A glutamate on a strand of this bacterial thioesterase lies where two heavy-chain loops of the starting antibody Fv meet. The light chain runs along an earlier stretch of the same strand, and neighboring helices and loops complete the site. Nothing here rests on a binding measurement: every structure and every outcome is computed.

The target: MEPFEQTIEVTEAHLDELQHVNNVQYLQWVQDIAGAHWQSLIAGKTEAFGLWVVRSHHIEYKRQAKLGDSLRVATHVELTAGFMSERKVRFYLVDSTTLVAQCSTQWCYLDPTTQKLLRIPETIHRLFA

The starting design: VH: EVQLVESGGGLVQPGRSLRLSCAASGFTFSTYNMHWVRQAPGKGLEWVSGIKPDGSSTDYADSVKGRFTISRDNAKNSLYLQMNSLRAEDTALYYCAKLTPLDLSSKSADYYWGQGTLVTVSS VL: DIQMTQSPSSLSASVGDRVTITCRASQSIYYNLNWFQHKPGKAPKLLIYGTFRLQSGVPSRFSGSGSGTDFTLTISSLQPEDFATYYCQQGYEPSPYTFGQGTKLEIK

Computed backbone of the complex, before any changes:
Amino acid sequence: MEPFEQTIEVTEAHLDELQHVNNVQYLQWVQDIAGAHWQSLIAGKTEAFGLWVVRSHHIEYKRQAKLGDSLRVATHVELTAGFMSERKVRFYLVDSTTLVAQCSTQWCYLDPTTQKLLRIPETIHRLFA
Amino acid sequence: EVQLVESGGGLVQPGRSLRLSCAASGFTFSTYNMHWVRQAPGKGLEWVSGIKPDGSSTDYADSVKGRFTISRDNAKNSLYLQMNSLRAEDTALYYCAKLTPLDLSSKSADYYWGQGTLVTVSS
Amino acid sequence: DIQMTQSPSSLSASVGDRVTITCRASQSIYYNLNWFQHKPGKAPKLLIYGTFRLQSGVPSRFSGSGSGTDFTLTISSLQPEDFATYYCQQGYEPSPYTFGQGTKLEIK
Repeated sequence: MEPFEQTIEVTEAHLDELQHVNNVQYLQWVQDIAGAHWQSLIAGKTEAFGLWVVRSHHIEYKRQAKLGDSLRVATHVELTAGFMSERKVRFYLVDSTTLVAQCSTQWCYLDPTTQKLLRIPETIHRLFA
Repeated sequence: EVQLVESGGGLVQPGRSLRLSCAASGFTFSTYNMHWVRQAPGKGLEWVSGIKPDGSSTDYADSVKGRFTISRDNAKNSLYLQMNSLRAEDTALYYCAKLTPLDLSSKSADYYWGQGTLVTVSS
Repeated sequence: DIQMTQSPSSLSASVGDRVTITCRASQSIYYNLNWFQHKPGKAPKLLIYGTFRLQSGVPSRFSGSGSGTDFTLTISSLQPEDFATYYCQQGYEPSPYTFGQGTKLEIK
């Protein structure tokens, strides 16, 4: 599967007191790129989809990023089974294989009305393939 | 309100120098990458140069490397482009720009441009 | 550098027409494609960022699509204020951020 990738820029709002990207900020970006990728997959489709909710994150921080750095953010769905999907997100310095951070996120698929777990349909499996 | 106002353009002879300025207001200038982009008569937009917030890293289009120098003065909220050894092909409208890449969390992007300052290089 | 090629270079259209402008990148830029509108005497204006995201204040008749190397800007019903030159710009590789050569949209 080819990853969904976007370039972002580190601004002052992203920094902690040490002038590096705040560790919590990476989790915000993880959720944001997952949303952007999902929107790119369902764009133009008329069917009703369920709701994605995070169950867990596992994130590793490898290198600091600073004000004005550009980061290449890559995401893909690694595994989809039952009610759950595992999404990978990796952050790199632009034009580099230098890994800044990486995250694995477990997402649950829910019925938006009942909020009960909903089996991921084959149509979604095909979107993630 | 974000404003970027370029100045310093004019008519110059080939081989001469010119310094462009850009006055910024309405945002925290010192925290953003800043850029120069130009448009030659009848041509499209061409990125010229960029500079990091603290001035520590600069970059240039191949067409201007070694001749142009970007700089900034964060205390004055100002961006500069020193243009040396000017050539006829440097004739263009020069824009100061804040070209922040996609903000994944925002519903809008912060891409701002000035009105441009005209540089004409002619004998 | 990543080369951006727009098509067509110019076109004539009438108010109310559906207009499509394409942009091709020399290598994959994934979804890092922006569209700008540029009118004479004015600063360029961002319309679409991240391929399909509409900038705040931009009318919903503008839309973007595509991925990888092939991208499209669509104006669903052309208005008098839409006559301008349109540029795509890749935001994947920041030095240099390259632009397409532009598409001039003129009144028929």

Antibody residues carry H: for the heavy chain or L: for the light chain and are numbered sequentially along each, rather than by an antibody scheme. Residues without a prefix, such as that glutamate, E9, belong to the target. Each candidate is built on the best design so far and compared with it.

Q: H:T28, in CDR-H1, just grazes E12, while L:Y30, in CDR-L1, rests against E2 and E5. What does H:T28→R + L:Y30→F do?

A: The pair is predicted to be helpful, and both substitutions are carried forward. H:R28 lies against E12 and forms a salt bridge with it, while L:F30 sits on P3 and E5. A long, positive side chain suits an acidic neighbor, and a plain ring suits proline, but neither change is tested alone, so the credit cannot be divided.

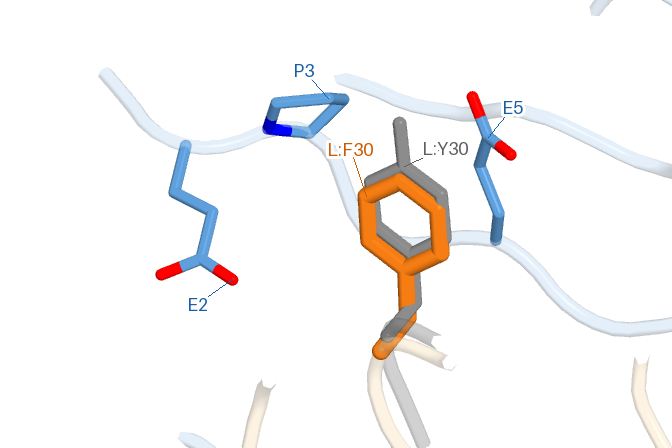
L:Y30→F near E2, P3 and E5, with the old side chain gray, the new one orange and target residues blue. In every panel, a dashed line is a polar contact in that particular model; some don't hold up in repeat predictions, and the text doesn't count them.

Q: The ring of L:F52, in CDR-L2, leans on the helix residue S40. How does L:F52→R fare?

A: It is predicted to be harmless, with no real gain, so L:F52 stays. The arginine only brushes Q39, S40 and A43. Swapping a ring for a charge to so little effect suggests that this contact contributes little.

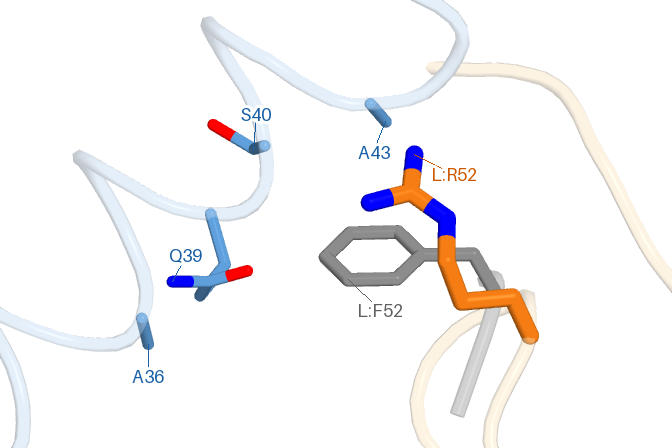
L:F52→R beside A36, Q39, S40 and A43.

Q: L:F30 now covers P3 and E5. What happens with L:F30→L?

A: The substitution is predicted to be very harmful and is dropped. The antibody can no longer be placed on the target with confidence. Tyrosine and phenylalanine both support a pose, so the position probably needs a broad, flat ring, which leucine lacks despite being hydrophobic.

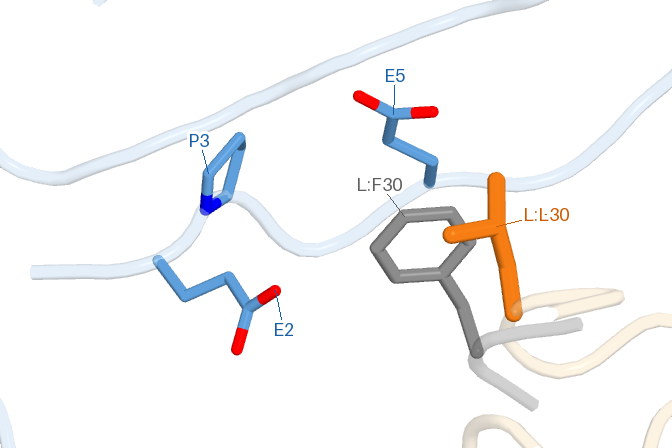
L:F30→L with E2, P3 and E5.

Q: L:N32 hydrogen-bonds to the backbone of E5 and T7 and touches Q6. L:Y92, in CDR-L3, hydrogen-bonds to E5, T7 and R72 and lies against R72. What about L:N32→Y + L:Y92→S?

A: Together they are predicted to be severely harmful, leaving no reliable pose, and neither is kept. Tyrosine may be too bulky for the asparagine's place beside the strand, while serine gives up the ring that met R72. Either change could be responsible.

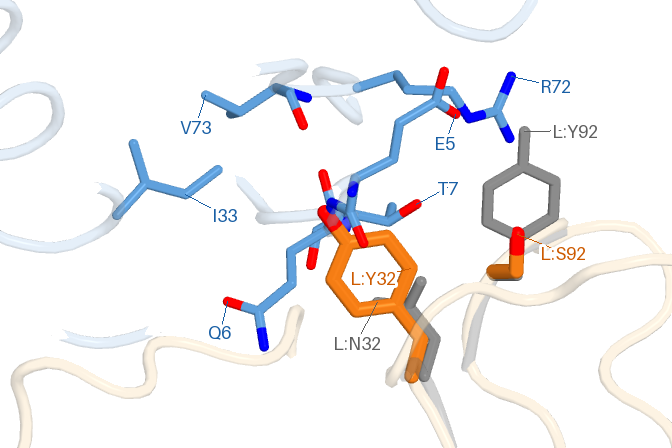
L:N32→Y + L:Y92→S laid onto the earlier design's pose, near E5, Q6, T7 and R72.

Q: H:S105, in CDR-H3, makes only glancing contact with D32. What comes of H:S105→I?

A: This one is predicted to be harmless but no improvement, and the serine stays. H:I105 reaches I8, D32 and I33 and gains a backbone hydrogen bond to Q6, while its neighbor H:L104 loses I8. The loop may simply be trading one contact for another.

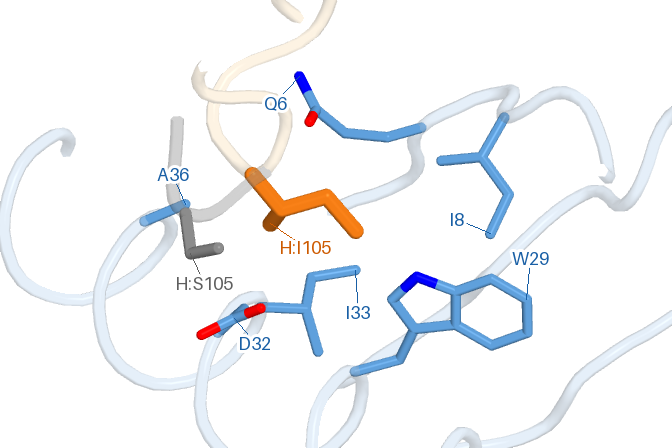
H:S105→I near Q6, I8, D32 and I33, with the old binder laid onto the new pose.

Q: L:Y31 sits against F4 and S40. What is the effect of L:Y31→F?

A: Removing the hydroxyl is predicted to be harmless, and with nothing gained the tyrosine remains. Phenylalanine meets the same two residues, although H:L104 loses touch with I8. The ring appears to supply whatever this position contributes.

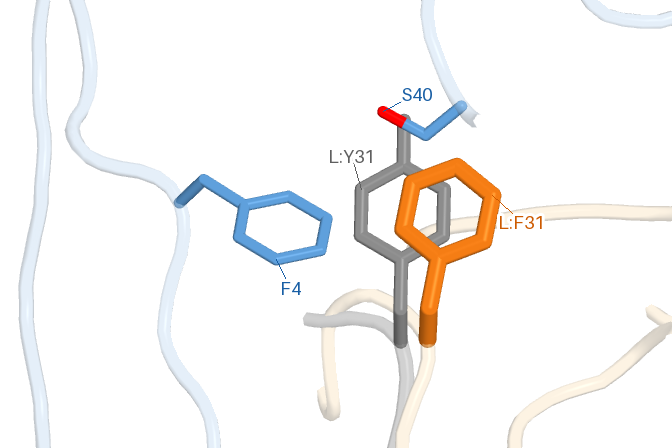
L:Y31→F against F4 and S40.

Q: Back at H:S105, with its light touch on D32, how does H:S105→V compare?

A: Valine is also predicted to be harmless, and is not adopted. It makes no lasting contact with the target. Serine, isoleucine and valine perform alike despite different contacts, so the interface seems to depend little on this side chain.

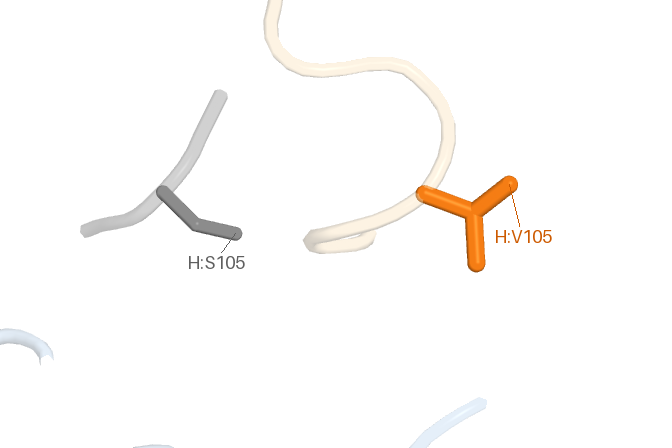
H:S105→V, with the old binder laid onto the new pose and no target residue close enough to draw.

Q: H:L102, also in CDR-H3, skims I8. What does H:L102→I change?

A: Very little: it is predicted to be harmless, and the design keeps its leucine. Isoleucine comes only loosely near Q6 and I8. Moving a branch on a side chain of the same size apparently makes no useful difference.

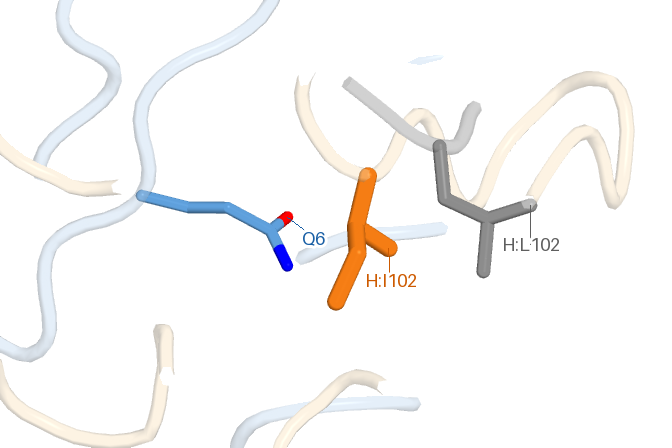
H:L102→I near Q6.

Q: L:G91, in CDR-L3, has only a faint contact with T7. What follows from L:G91→Y?

A: It is predicted to be strongly helpful and joins the best design so far. The tyrosine itself still only grazes T7. Elsewhere, H:T100 gains a hydrogen bond to E9, and H:L104 loses I8 and I33. The ring may fill space between the loops and reposition CDR-H3, though the contacts alone do not explain so large a gain.

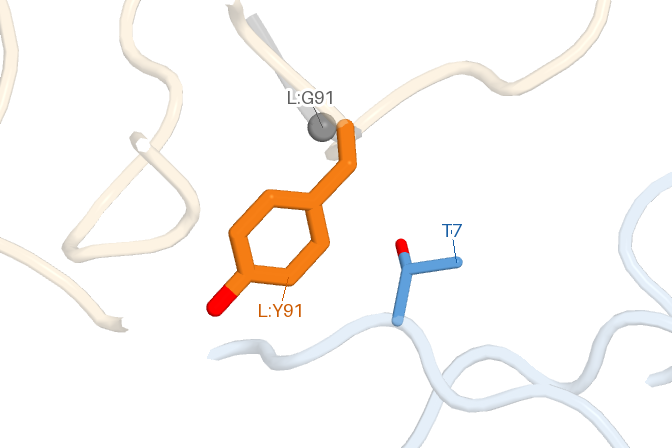
L:G91→Y beside T7.

Q: H:T100 now both touches E9 and hydrogen-bonds to it. Where does H:T100→Y lead?

A: The change is predicted to be very harmful, so the threonine stays. Tyrosine lies against E9 and T11, but the hydrogen bond is gone. Its hydroxyl sits much farther from the backbone than threonine's and probably overshoots the carboxylate.

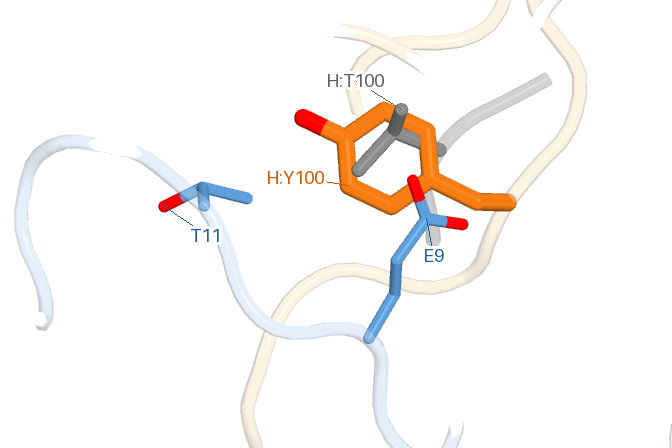
H:T100→Y with E9 and T11.

Q: H:P53, in CDR-H2, rests on L67 and G68, and L:N32 holds the backbone of E5 and T7. How does H:P53→I + L:N32→K turn out?

A: The combination is predicted to be highly harmful and is discarded, with no trustworthy pose emerging. Lysine cannot reproduce an amide's pairing of donor and acceptor, and losing proline may reshape CDR-H2. Both candidates that replace L:N32 do badly, but each carries a second substitution, so its role remains an inference.

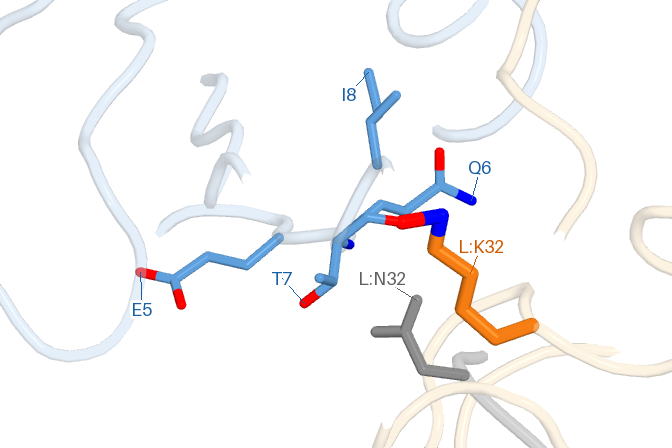
L:N32→K beside E5, Q6, T7 and I8.

Q: In the best design so far, H:L102 has no persistent contact with the target. What does H:L102→F bring?

A: Phenylalanine is predicted to be helpful and is carried forward. It approaches Q6, T7 and I8 only lightly, but H:L104 regains I33 and L:Y91 gains a hydrogen bond to Q6. The larger ring may brace the surrounding loops in a way that leucine does not, although isoleucine's neutral result, from before L:Y91 arrived, is not a direct comparison.

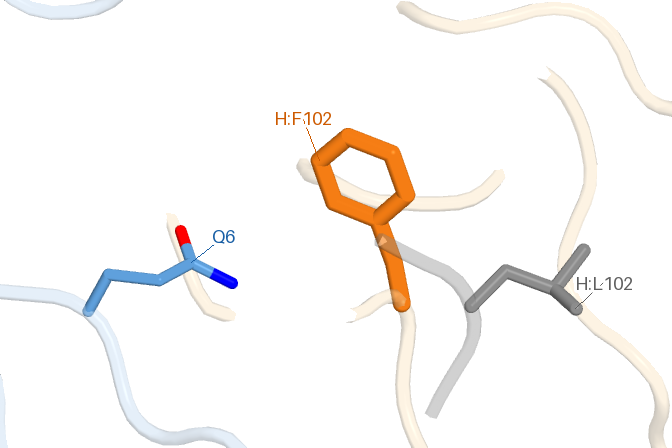
H:L102→F near Q6.

Q: H:T100 hydrogen-bonds to E9, and H:P101 presses against the same glutamate. What is the result of H:T100→F + H:P101→G?

A: This candidate is predicted to be very harmful and is set aside. H:F100 contacts I8 and E9 without a hydrogen bond, H:G101 hardly reaches E9, and H:N33 loses its packing against G68. The missing bond echoes H:T100→Y, though glycine may also loosen the loop.

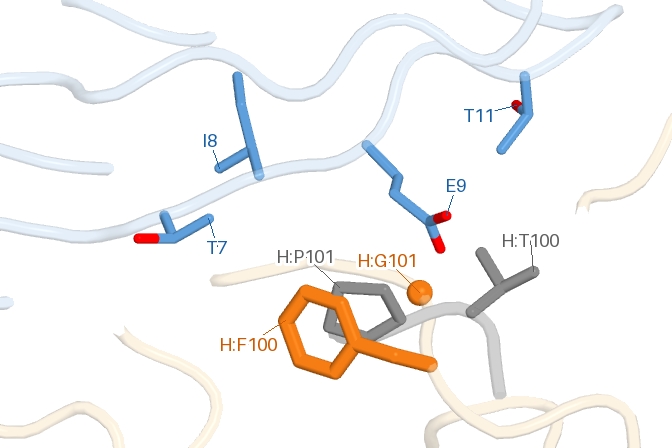
H:T100→F + H:P101→G along T7, I8, E9 and T11.

Q: H:A109, late in CDR-H3, makes no regular contact with the target. What happens with H:A109→P?

A: It is predicted to be helpful, and the proline is kept. It stays clear of the target too, but H:F102 gains a backbone hydrogen bond to Q6. Proline restricts the backbone, so it plausibly holds CDR-H3 in a shape that fits the strand.

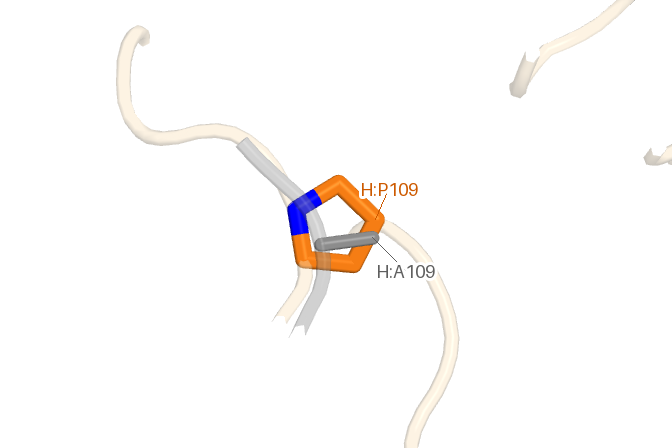
H:A109→P, with no target residue close enough to draw.

Q: H:N33, in CDR-H1, touches E9 and G68, hydrogen-bonding to the first and to the backbone of the second. How does H:N33→D fare?

A: Although the shape hardly changes, aspartate is predicted to be severely harmful and is rejected. The model finds no dependable pose. The likely reason is that a hydrogen-bond donor gives way to a negative charge right beside the negative E9.

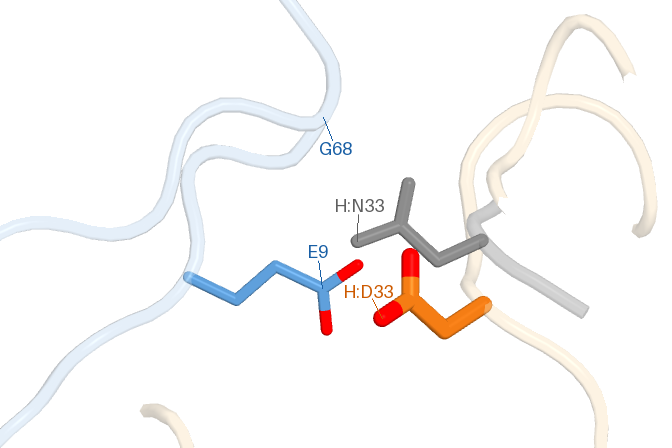
H:N33→D with E9 and G68.

Q: L:E93, in CDR-L3, only just reaches R72. What about L:E93→P?

A: Here proline is predicted to be very harmful, and the glutamate stays. L:P93 meets T7 and V94, and other light-chain residues pick up contacts with E2 and Q6. However, the heavy chain loses the H:K52 salt bridge to D95, the H:F102 bond to Q6 and the packing of H:N33 against G68. The altered loop may shift the whole antibody, at a cost the new contacts cannot repay.

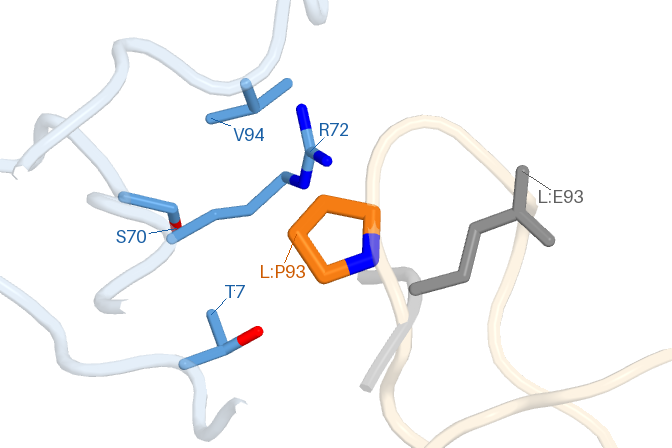
L:E93→P among T7, S70, R72 and V94.

Q: H:P101 sits against E9. What does H:P101→E do?

A: It is predicted to be strongly harmful and is not retained. The new glutamate leaves E9 and merely brushes T11. H:Y32 loses T11, and the backbone hydrogen bonds from H:F102 to Q6 and from H:D103 to W29 disappear. Charge repulsion and the loss of proline's stiffness probably both disturb the loop.

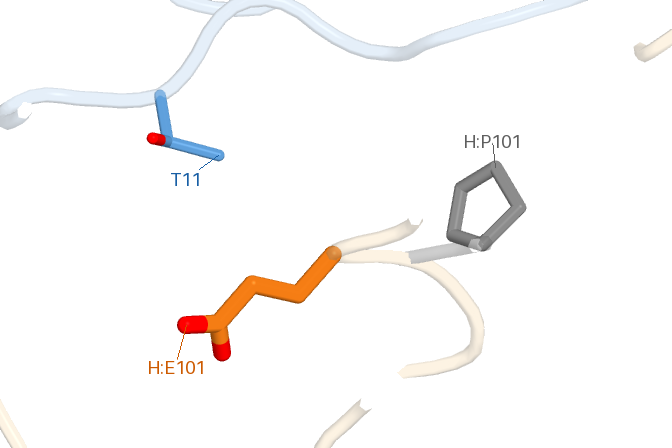
H:P101→E near T11, with the old binder laid onto the new pose.

The best design overall carries H:T28→R + H:L102→F + H:A109→P + L:Y30→F + L:G91→Y. It is predicted to be far better than the start, with a confidently modelled interface.

Its sequence: VH: EVQLVESGGGLVQPGRSLRLSCAASGFRFSTYNMHWVRQAPGKGLEWVSGIKPDGSSTDYADSVKGRFTISRDNAKNSLYLQMNSLRAEDTALYYCAKLTPFDLSSKSPDYYWGQGTLVTVSS VL: DIQMTQSPSSLSASVGDRVTITCRASQSIFYNLNWFQHKPGKAPKLLIYGTFRLQSGVPSRFSGSGSGTDFTLTISSLQPEDFATYYCQQYYEPSPYTFGQGTKLEIK

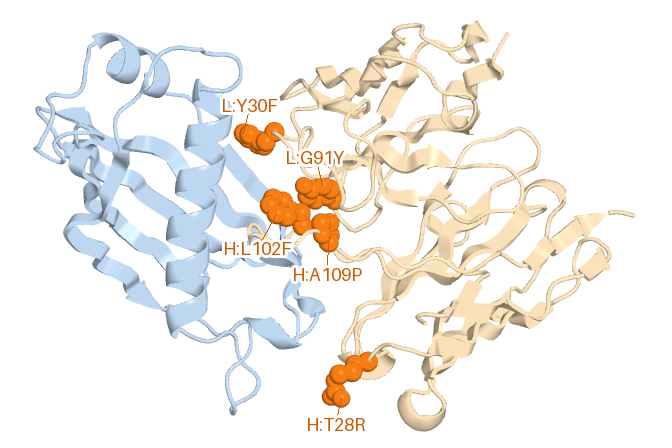
The whole final complex, with the target pale blue, the binder pale orange and side chains that differ from the start shown as orange spheres.

The predictions favor a binder that follows the strand from E5 to E9 with well-placed hydrogen bonds. E9 is best met by compact, uncharged donors at H:N33 and H:T100, with H:P101 alongside. L:N32 and L:Y92 bond to the strand's earlier stretch, though they are only tested in paired substitutions. L:F30 needs an aromatic ring over P3 and E5. In the final model, H:L104 supplies hydrophobic contact with I8, W29 and I33, while positive H:R28 and H:K52 meet the acidic E12, D69 and D95.

The predictions also favor rings at L:Y91 and H:F102 and a proline at H:P109, which seem to work mainly by shaping the loops. L:F52 and H:S105 tolerate the changes tried, and L:Y31 can spare its hydroxyl. The things to avoid are negative charge beside E9, a bulky ring in place of H:T100, an aliphatic side chain in place of L:F30 and a proline in place of L:E93.